Biochemist: The site offers exposed hydrophobic helix surface bordered by charged side chains and backbone groups. How does a binder cover the greasy part without leaving polar groups stranded? The target is a Colossusvirus protein containing a translation elongation factor EFTs/EF1B dimerisation domain, and the binder is a nanobody.

Target sequence: MSVGRISTYTHSDKITPNKGAAVVKVTCQTDFAAKTDEFIAFADKVAKFSFASLVVAGDISGWKQVIESFPDLEEERQALSKTLKETVTVEDIVILTL

Starting nanobody: QVKLEESGGGSVQTGGSLRLTCAASGRTFGIVVMGWFRQAPGKEREFVSGISWSSGVTGYADSVKGRFTISRDNAKNTVDLQMNSLKPEDTAIYYCAAFDLSSGGGPYELFEYWGQGTQVTVSS

Modelled complex:
């Protein structure tokens, strides 16, 4: 059983042709850390940027691909881990498109 | 607010080349991705190419791979699309688009900023 957050980004922009959603699993060690505004904001950002990585790179197989497109996001993960004194991990990314 | 303006469109024959430029102005500090989309008459808008602002990672639709090249100039806040070996099916209005952190985007949007479009026509 993991502690963390399942965050989602649903893409429904009528102008952009790709409709879909990203679901991400971001983990830490304590419920206290998982409930912080900083952790929640990071997890939600991971969902949106995972979808952006698909648009830019055309392919997404996990966190390594996302941070190739957006290296600052890995720096944010590390800074958050340091602030919370916990290991923050992006465990899973699932994207569905129409 | 980010404002995008495309230039470089026009008419060419099959096999020809064009270079499109998108200039970003306004509050550009938060740009994350710049991209090109196109829409032919009677078709839905489709992704053509995109570039990550910070890393320079590029992506291309399968239909343009090997023929089109996207590049950026962060100092000028511009993105170019070099289009080579053009075909009649590349005929479309080409739109520049931006994903910007400062907009926050709606929770349901990725590209919030769009140019007005530039026409590219490829004749047989």
């Amino acid at each position: 059983m993991s502690v963390g957050r399942i965050s989602t980004y649903t893409h429904s922009d009528k102008i952009t042709p790709n409709k879909g959603a990203a679901v991400v699993k971001v983990t830490c060690q304590t419920d206290f850390a998982a409930k912080t505004d900083e952790f929640i904001a990071f997890a939600d950002k991971v969902a949106k940027f995972s979808f952006a990585s698909l648009v830019v790179a055309g392919d997404i197989s996990g966190w390594k691909q996302v941070i190739e497109s957006f290296p600052d996001l890995e720096e944010e993960r590390q800074a958050l881990s340091k602030t919370l004194k916990e290991t923050v991990t992006v465990e899973d990314i699932v994207i569905l498109t129409l | 607010q980010v404002k995008l303006e495309e230039s470089g469109g026009g008419s060419v024959q099959t096999g020809g080349s064009l270079r499109l430029t998108c200039a970003a102005s306004g509050r550009t500090f938060g740009i994350v991705v710049m991209g090109w989309f196109r829409q032919a008459p009677g078709k839905e808008r489709e992704f053509v190419s995109g570039i990550s602002w910070s890393s320079g990672v590029t992506g291309y639709a399968d239909s343009v791979k090997g023929r089109f090249t996207i590049s950026r100039d962060n100092a000028k806040n511009t993105v170019d699309l070099q289009m080579n070996s053009l075909k009649p099916e590349d005929t479309a209005i080409y739109y520049c688009a931006a994903f910007d952190l400062s907009s926050g985007g709606g929770p349901y949007e990725l590209f919030e900023y769009w140019g007005q479009g530039t026409q590219v026509t490829v004749s047989s």

Structural biologist: All structures and binding effects here are predicted by computation, not measured. Numbering runs sequentially along each chain, with no antibody scheme. Initially, CDR1 covers target F49, V56 and F70, CDR2 hydrogen-bonds to the backbone around target S69, and CDR3 reaches from target Y9 to the helix carrying K48 and V55.

Biochemist: The starting design is the current lead, and every mutation is in the binder. What about G35N, G105P and L110I?

Structural biologist: G35 has no steady contact and G105 grazes target K48. L110 rests on target K48, A52 and V55, its backbone hydrogen-bonded to Y9. The modelled interaction gets weaker. No reliable pose emerges, so the cause is unclear.

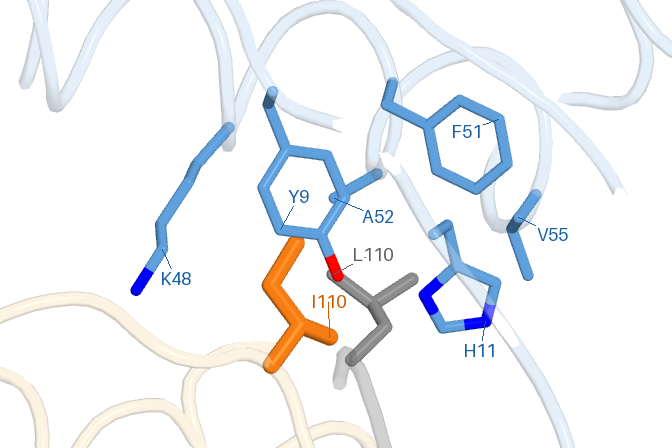
L110I near target Y9, K48, A52 and V55, with the old side chain gray, the new one orange and target residues blue. Only one of the repeated predictions is pictured each time, with dashes for its possible hydrogen bonds; the text counts only contacts that most of the models share.

Biochemist: And V33A, S54N and F111N?

Structural biologist: V33 touches target V56 and F70, S54 brushes target S69 through P71, and F111 meets target V55. The modelled interaction holds about steady. The pose shifts, A33 finds target V55, and neither asparagine keeps a contact. Binder F47 moves onto target V56, A57 and G58, perhaps compensating.

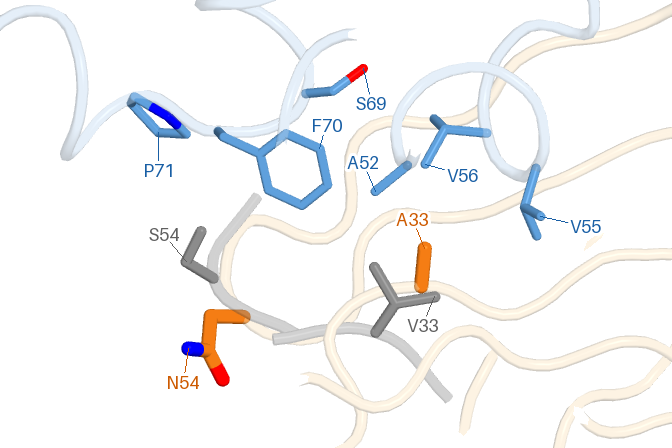
V33A and S54N with target V55, V56, S69 and F70.

Biochemist: Suppose we take just G105P and L110I?

Structural biologist: Again, G105 skims target K48, while L110 bridges target Y9 and the helix. This pair weakens the modelled interaction. Neither new residue holds a contact, and binder E109 loses its backbone bond to target Y9. Either proline's rigidity or isoleucine's branching could disturb CDR3.

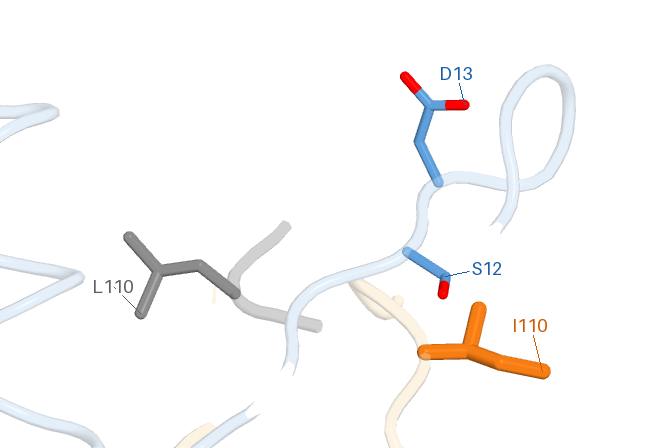
L110I near target S12 and D13, with the old binder laid onto the new pose.

Biochemist: What if G105P accompanies L101M?

Structural biologist: L101 lies against target F49, and G105 is marginal. There is little change in the modelled interaction. M101 only grazes target K45, and P105 makes no steady contact. Proline seems tolerable, which casts suspicion on L110I in that setting.

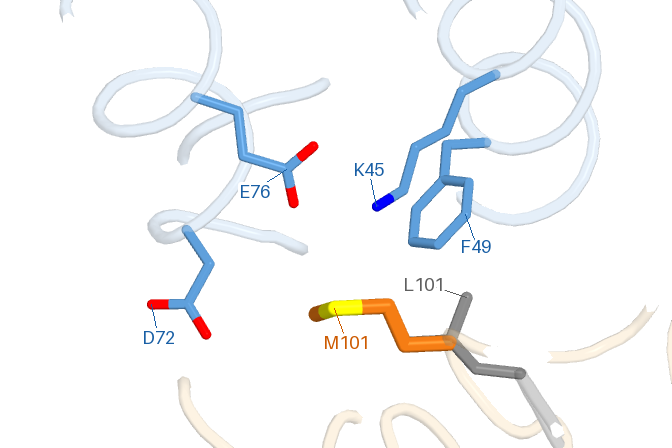
L101M with target K45 and F49.

Biochemist: How about I51K, S52Q and S54L in CDR2?

Structural biologist: I51 and S54 touch the target lightly, while S52 hydrogen-bonds to target S69's backbone and contacts F70. The modelled interaction gets much weaker, with no dependable pose. Glutamine may be too long for serine's bond, though its companions could also be responsible.

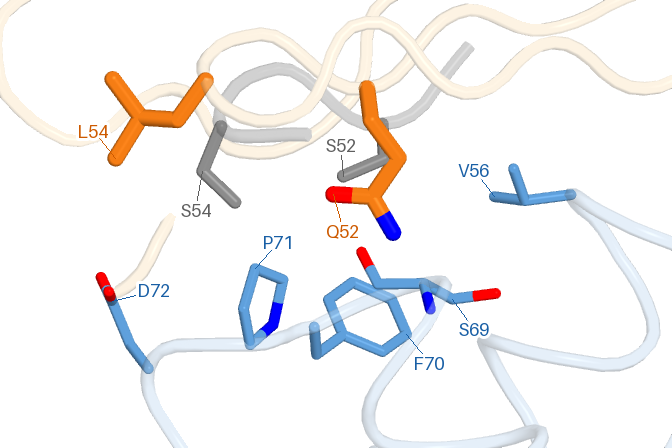
S52Q and S54L near target S69, F70 and P71.

Biochemist: What do V32I, V57F and E109R do?

Structural biologist: V32 contacts target F49 and F70, and binder V57 meets target S69. E109 bonds through its backbone to target Y9 and K48, but sits near the like charge of target D13. The modelled interaction gets stronger, making this the current lead. In a shifted pose, I32 keeps target F70, F57 covers target V56 and E68, and R109 hardly touches anything. Broader packing and relief of repulsion are both plausible.

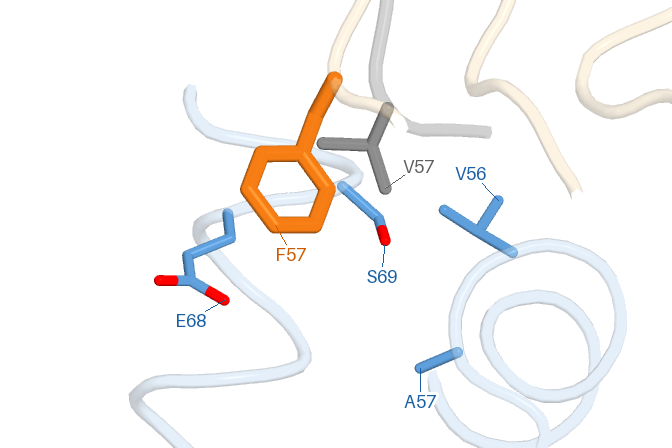
V57F with target V56, E68 and S69.

Biochemist: From there, I32T, G50A and L110A?

Structural biologist: I32 touches target F70, and G50 skims target V55 and V56. L110 now nestles among target Y9, K48, F51 and A52. This mutant's modelled interaction is far weaker. The pose moves, with T32 on target F49 and A50 on both valines, but A110 merely brushes target Y9. A methyl probably cannot fill leucine's space.

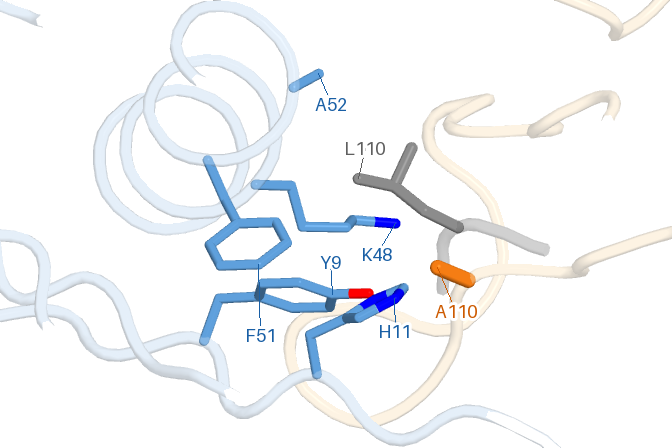
L110A with target Y9, K48, F51 and A52.

Biochemist: And F57S, L110F and E112P?

Structural biologist: F57 covers target V56 and E68, and L110 sits beside target Y9. E112, although near target D13, hydrogen-bonds to H11 and forms a salt bridge with K19. The modelled interaction weakens sharply, and no pose is trustworthy. Proline cannot form that salt bridge, but all the mutations disturb contact sites.

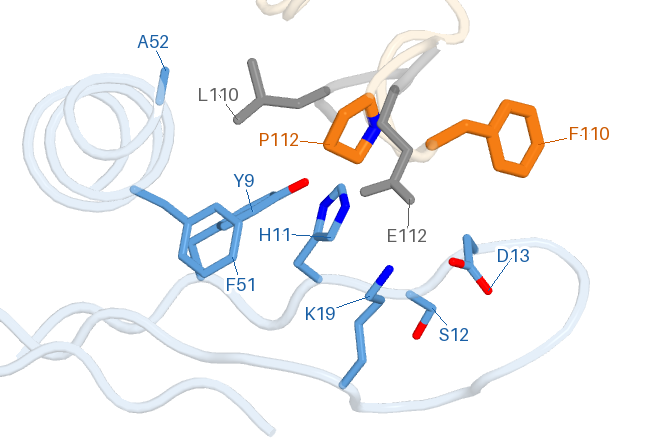
L110F and E112P near target Y9, H11 and K19, with the mutant laid onto the earlier pose.

Biochemist: What happens with G35N, P107V and L110I?

Structural biologist: G35 grazes target V55, P107 has no steady partner, and L110 lies between target Y9 and the helix. Here the modelled interaction strengthens, and this becomes the current lead. N35 hydrogen-bonds to target V55's backbone, V107 stays unengaged, and I110 keeps the backbone bond to target Y9 while contacting Y9 and H11. G35N and L110I appeared in a weaker mutant earlier, so their effect apparently depends on the pose and accompanying mutations.

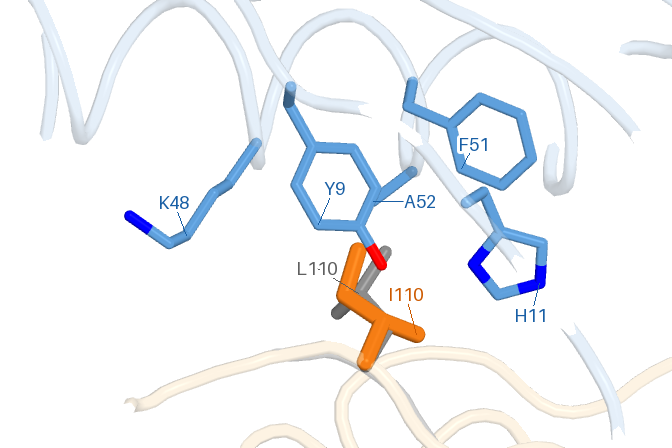
L110I with target Y9, H11, K48 and A52.

Biochemist: Next, F57E with Y108F?

Structural biologist: F57 now lies on target E68 and S69, and Y108 brushes target K48. The result is a much weaker modelled interaction. F108 leans on target K48, while E57 keeps the ring's neighbours but puts a negative charge beside target E68. Repulsion is a likely contributor.

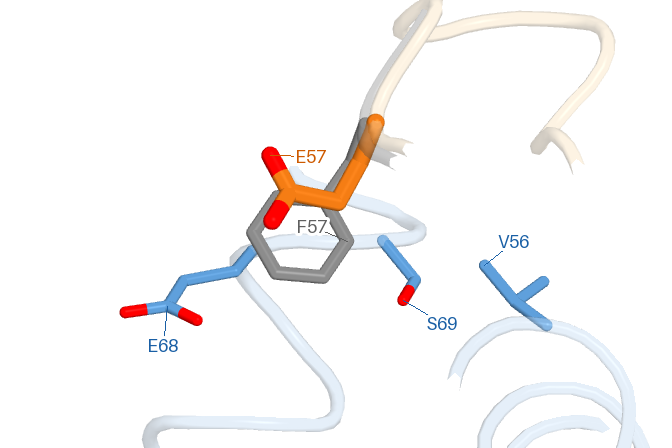
F57E with target V56, E68 and S69.

Biochemist: What about F57M, G59W and L101Y?

Structural biologist: F57 has those same partners, G59 skims target V56 and A57, and L101 contacts target F49. The modelled interaction falls off steeply. Without a credible pose, crowding by tryptophan is only a guess.

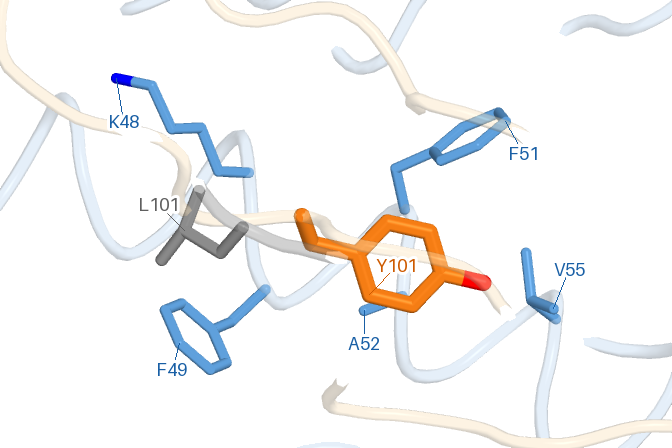
L101Y near target K48 and F49, with the mutant laid onto the earlier pose.

Biochemist: And I32Y with I110Q?

Structural biologist: I32 now touches target F49, and I110 sits against target Y9 and H11. Together they make the modelled interaction far weaker. Y32 retains target F49, but Q110 loses the Y9 backbone bond and only grazes target K14. A polar amide probably suits that ring-lined spot poorly.

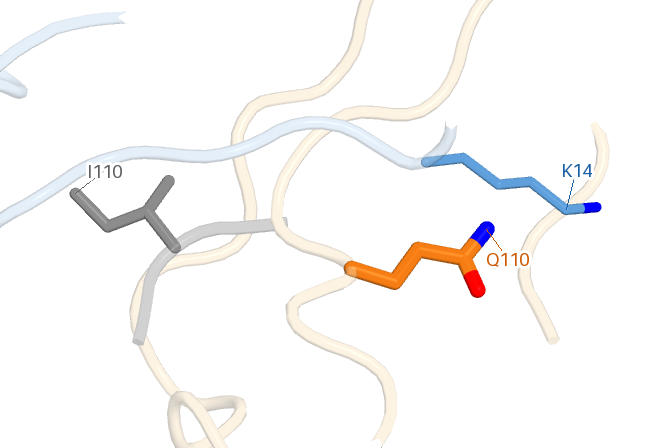
I110Q near target K14, with the old binder laid onto the new pose.

Biochemist: How do N35S, G50A and T58S fare?

Structural biologist: N35 bonds to target V55's backbone, while G50 and T58 lightly touch target V56. The modelled interaction is essentially unchanged. S35 loses the bond, A50 meets target V55, and S58 stays marginal. Either the bond is dispensable or new packing offsets its loss.

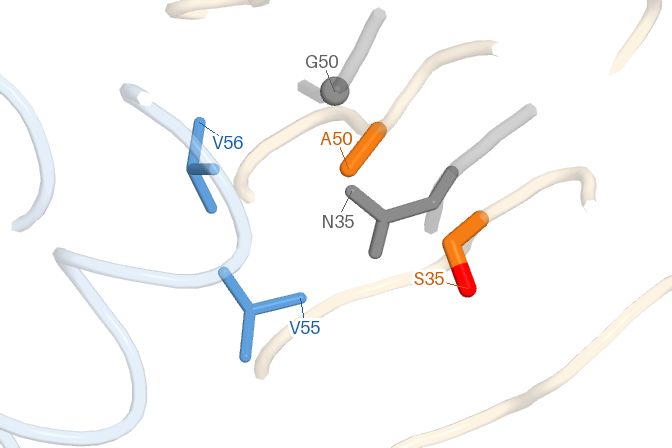
G50A and N35S with target V55 and V56.

Biochemist: What of Y108G and F111R?

Structural biologist: Y108 skims target K48, and F111 by now has no steady contact. The modelled interaction grows stronger, so this is the current lead. G108's backbone hydrogen-bonds to target K48, and binder L101 also settles against that lysine. Glycine may let the loop approach more closely. R111 makes no steady contact, so any contribution from it is unexplained.

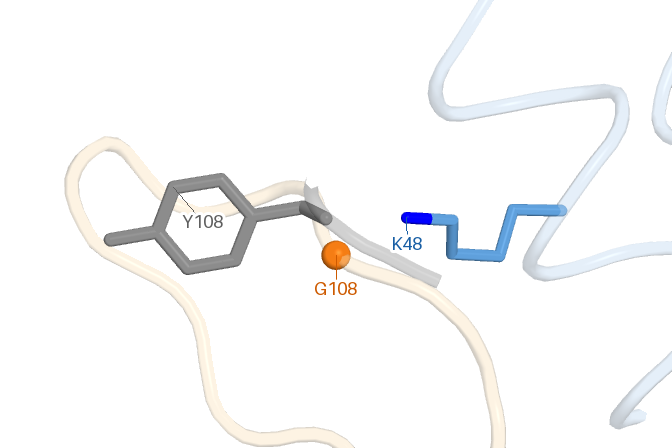
Y108G with target K48.

Biochemist: Then S55R, F99V and V107G?

Structural biologist: Binder S55 hydrogen-bonds to the backbone of target E68 and S69. F99 covers target V55, and V107 grazes target K48. The modelled interaction gets much weaker, and the pose is uncertain. Arginine may not fit serine's place, and valine offers less surface than phenylalanine.

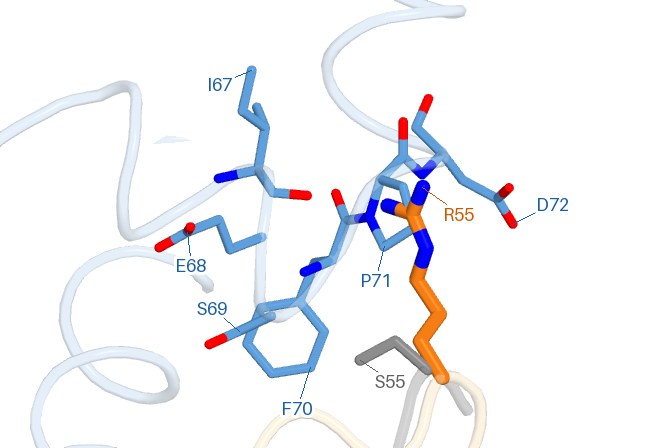
S55R near target E68, S69 and P71, with the mutant laid onto the earlier pose.

Biochemist: And N35F, S52I and I110Q?

Structural biologist: N35 and S52 bond to the backbone of target V55 and S69 respectively, while I110 contacts target Y9, H11 and K48. A large weakening of the modelled interaction follows, with no reliable pose. The mutations remove hydrogen-bonding side chains and make a hydrophobic position polar, and either could matter.

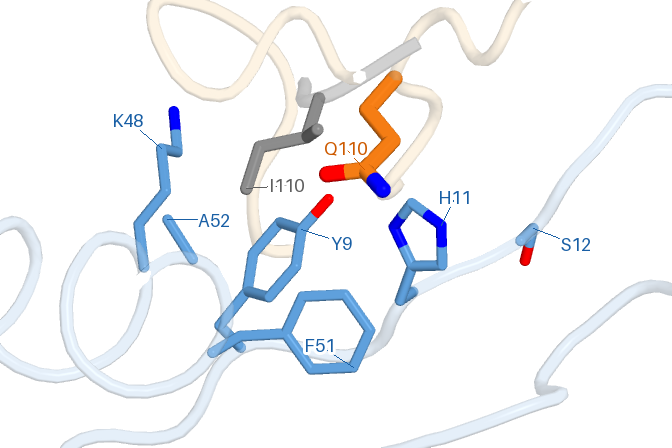
I110Q near target Y9, H11 and K48, with the mutant laid onto the earlier pose.

Biochemist: What about S52L, R109K and E112S?

Structural biologist: S52 bonds to target S69, R109 brushes target Y9, and E112 engages target H11 and K19. The modelled interaction is far weaker, and the binder's placement is unresolved. Losing the serine hydroxyl or the salt bridge seems a likelier cause than the conservative lysine swap.

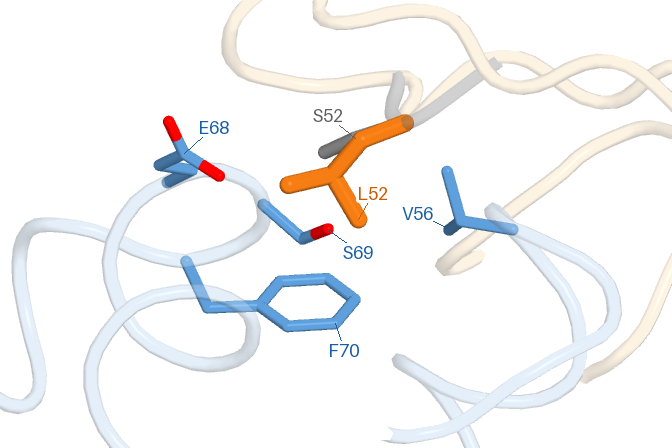
S52L near target S69 and F70, with the mutant laid onto the earlier pose.

Biochemist: And F57T with I110L?

Structural biologist: F57 rests on target E68 and S69, and I110 on target Y9, H11 and K48. The modelled interaction weakens greatly. T57 keeps those neighbours and adds a bond to target E68's backbone. L110 holds target Y9 and K48 but trades H11 for A52. Leucine served in earlier leads, so I suspect the missing ring, though neither mutation is isolated.

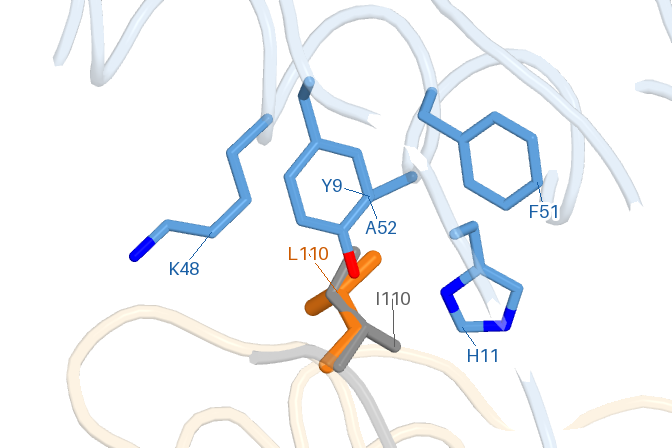
I110L with target Y9, H11, K48 and A52.

Biochemist: Which design is best overall?

Structural biologist: The one carrying V32I, G35N, V57F, P107V, Y108G, E109R, L110I and F111R. Its modelled interaction is far stronger than the starting design's, and its predicted interface is confident.

Final nanobody: QVKLEESGGGSVQTGGSLRLTCAASGRTFGIIVMNWFRQAPGKEREFVSGISWSSGFTGYADSVKGRFTISRDNAKNTVDLQMNSLKPEDTAIYYCAAFDLSSGGGVGRIREYWGQGTQVTVSS

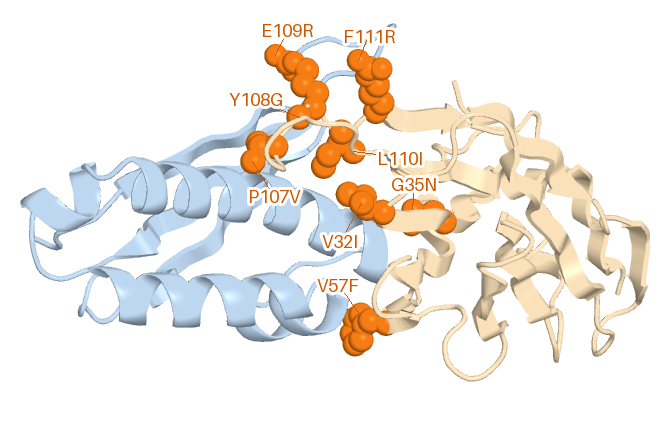
The whole final complex, target pale blue and binder pale orange, with side chains that differ from the start as orange spheres.

Biochemist: So what does this target want from a binder?

Structural biologist: The predictions favor hydrophobic cover with hydrogen bonds around it, although grouped mutations leave individual credit uncertain. Binder V33, F47 and F99 cover the patch around target V55 and V56, and L101 covers target K48 and F49. Binder 57 does best as phenylalanine, against target E68 and S69. Binder 110 suits a medium aliphatic residue beside target Y9, with isoleucine in the final pose.

For polar contacts, they favor small serines at binder 52 and 55 facing the backbone around target S69, glycine at 108 near target K48, and glutamate at 112 for target H11 and K19. Binder N35 bonds to target V55's backbone but appears replaceable. They argue against bulky replacements for those serines, an acid at binder 57, and alanine, phenylalanine or glutamine at binder 110.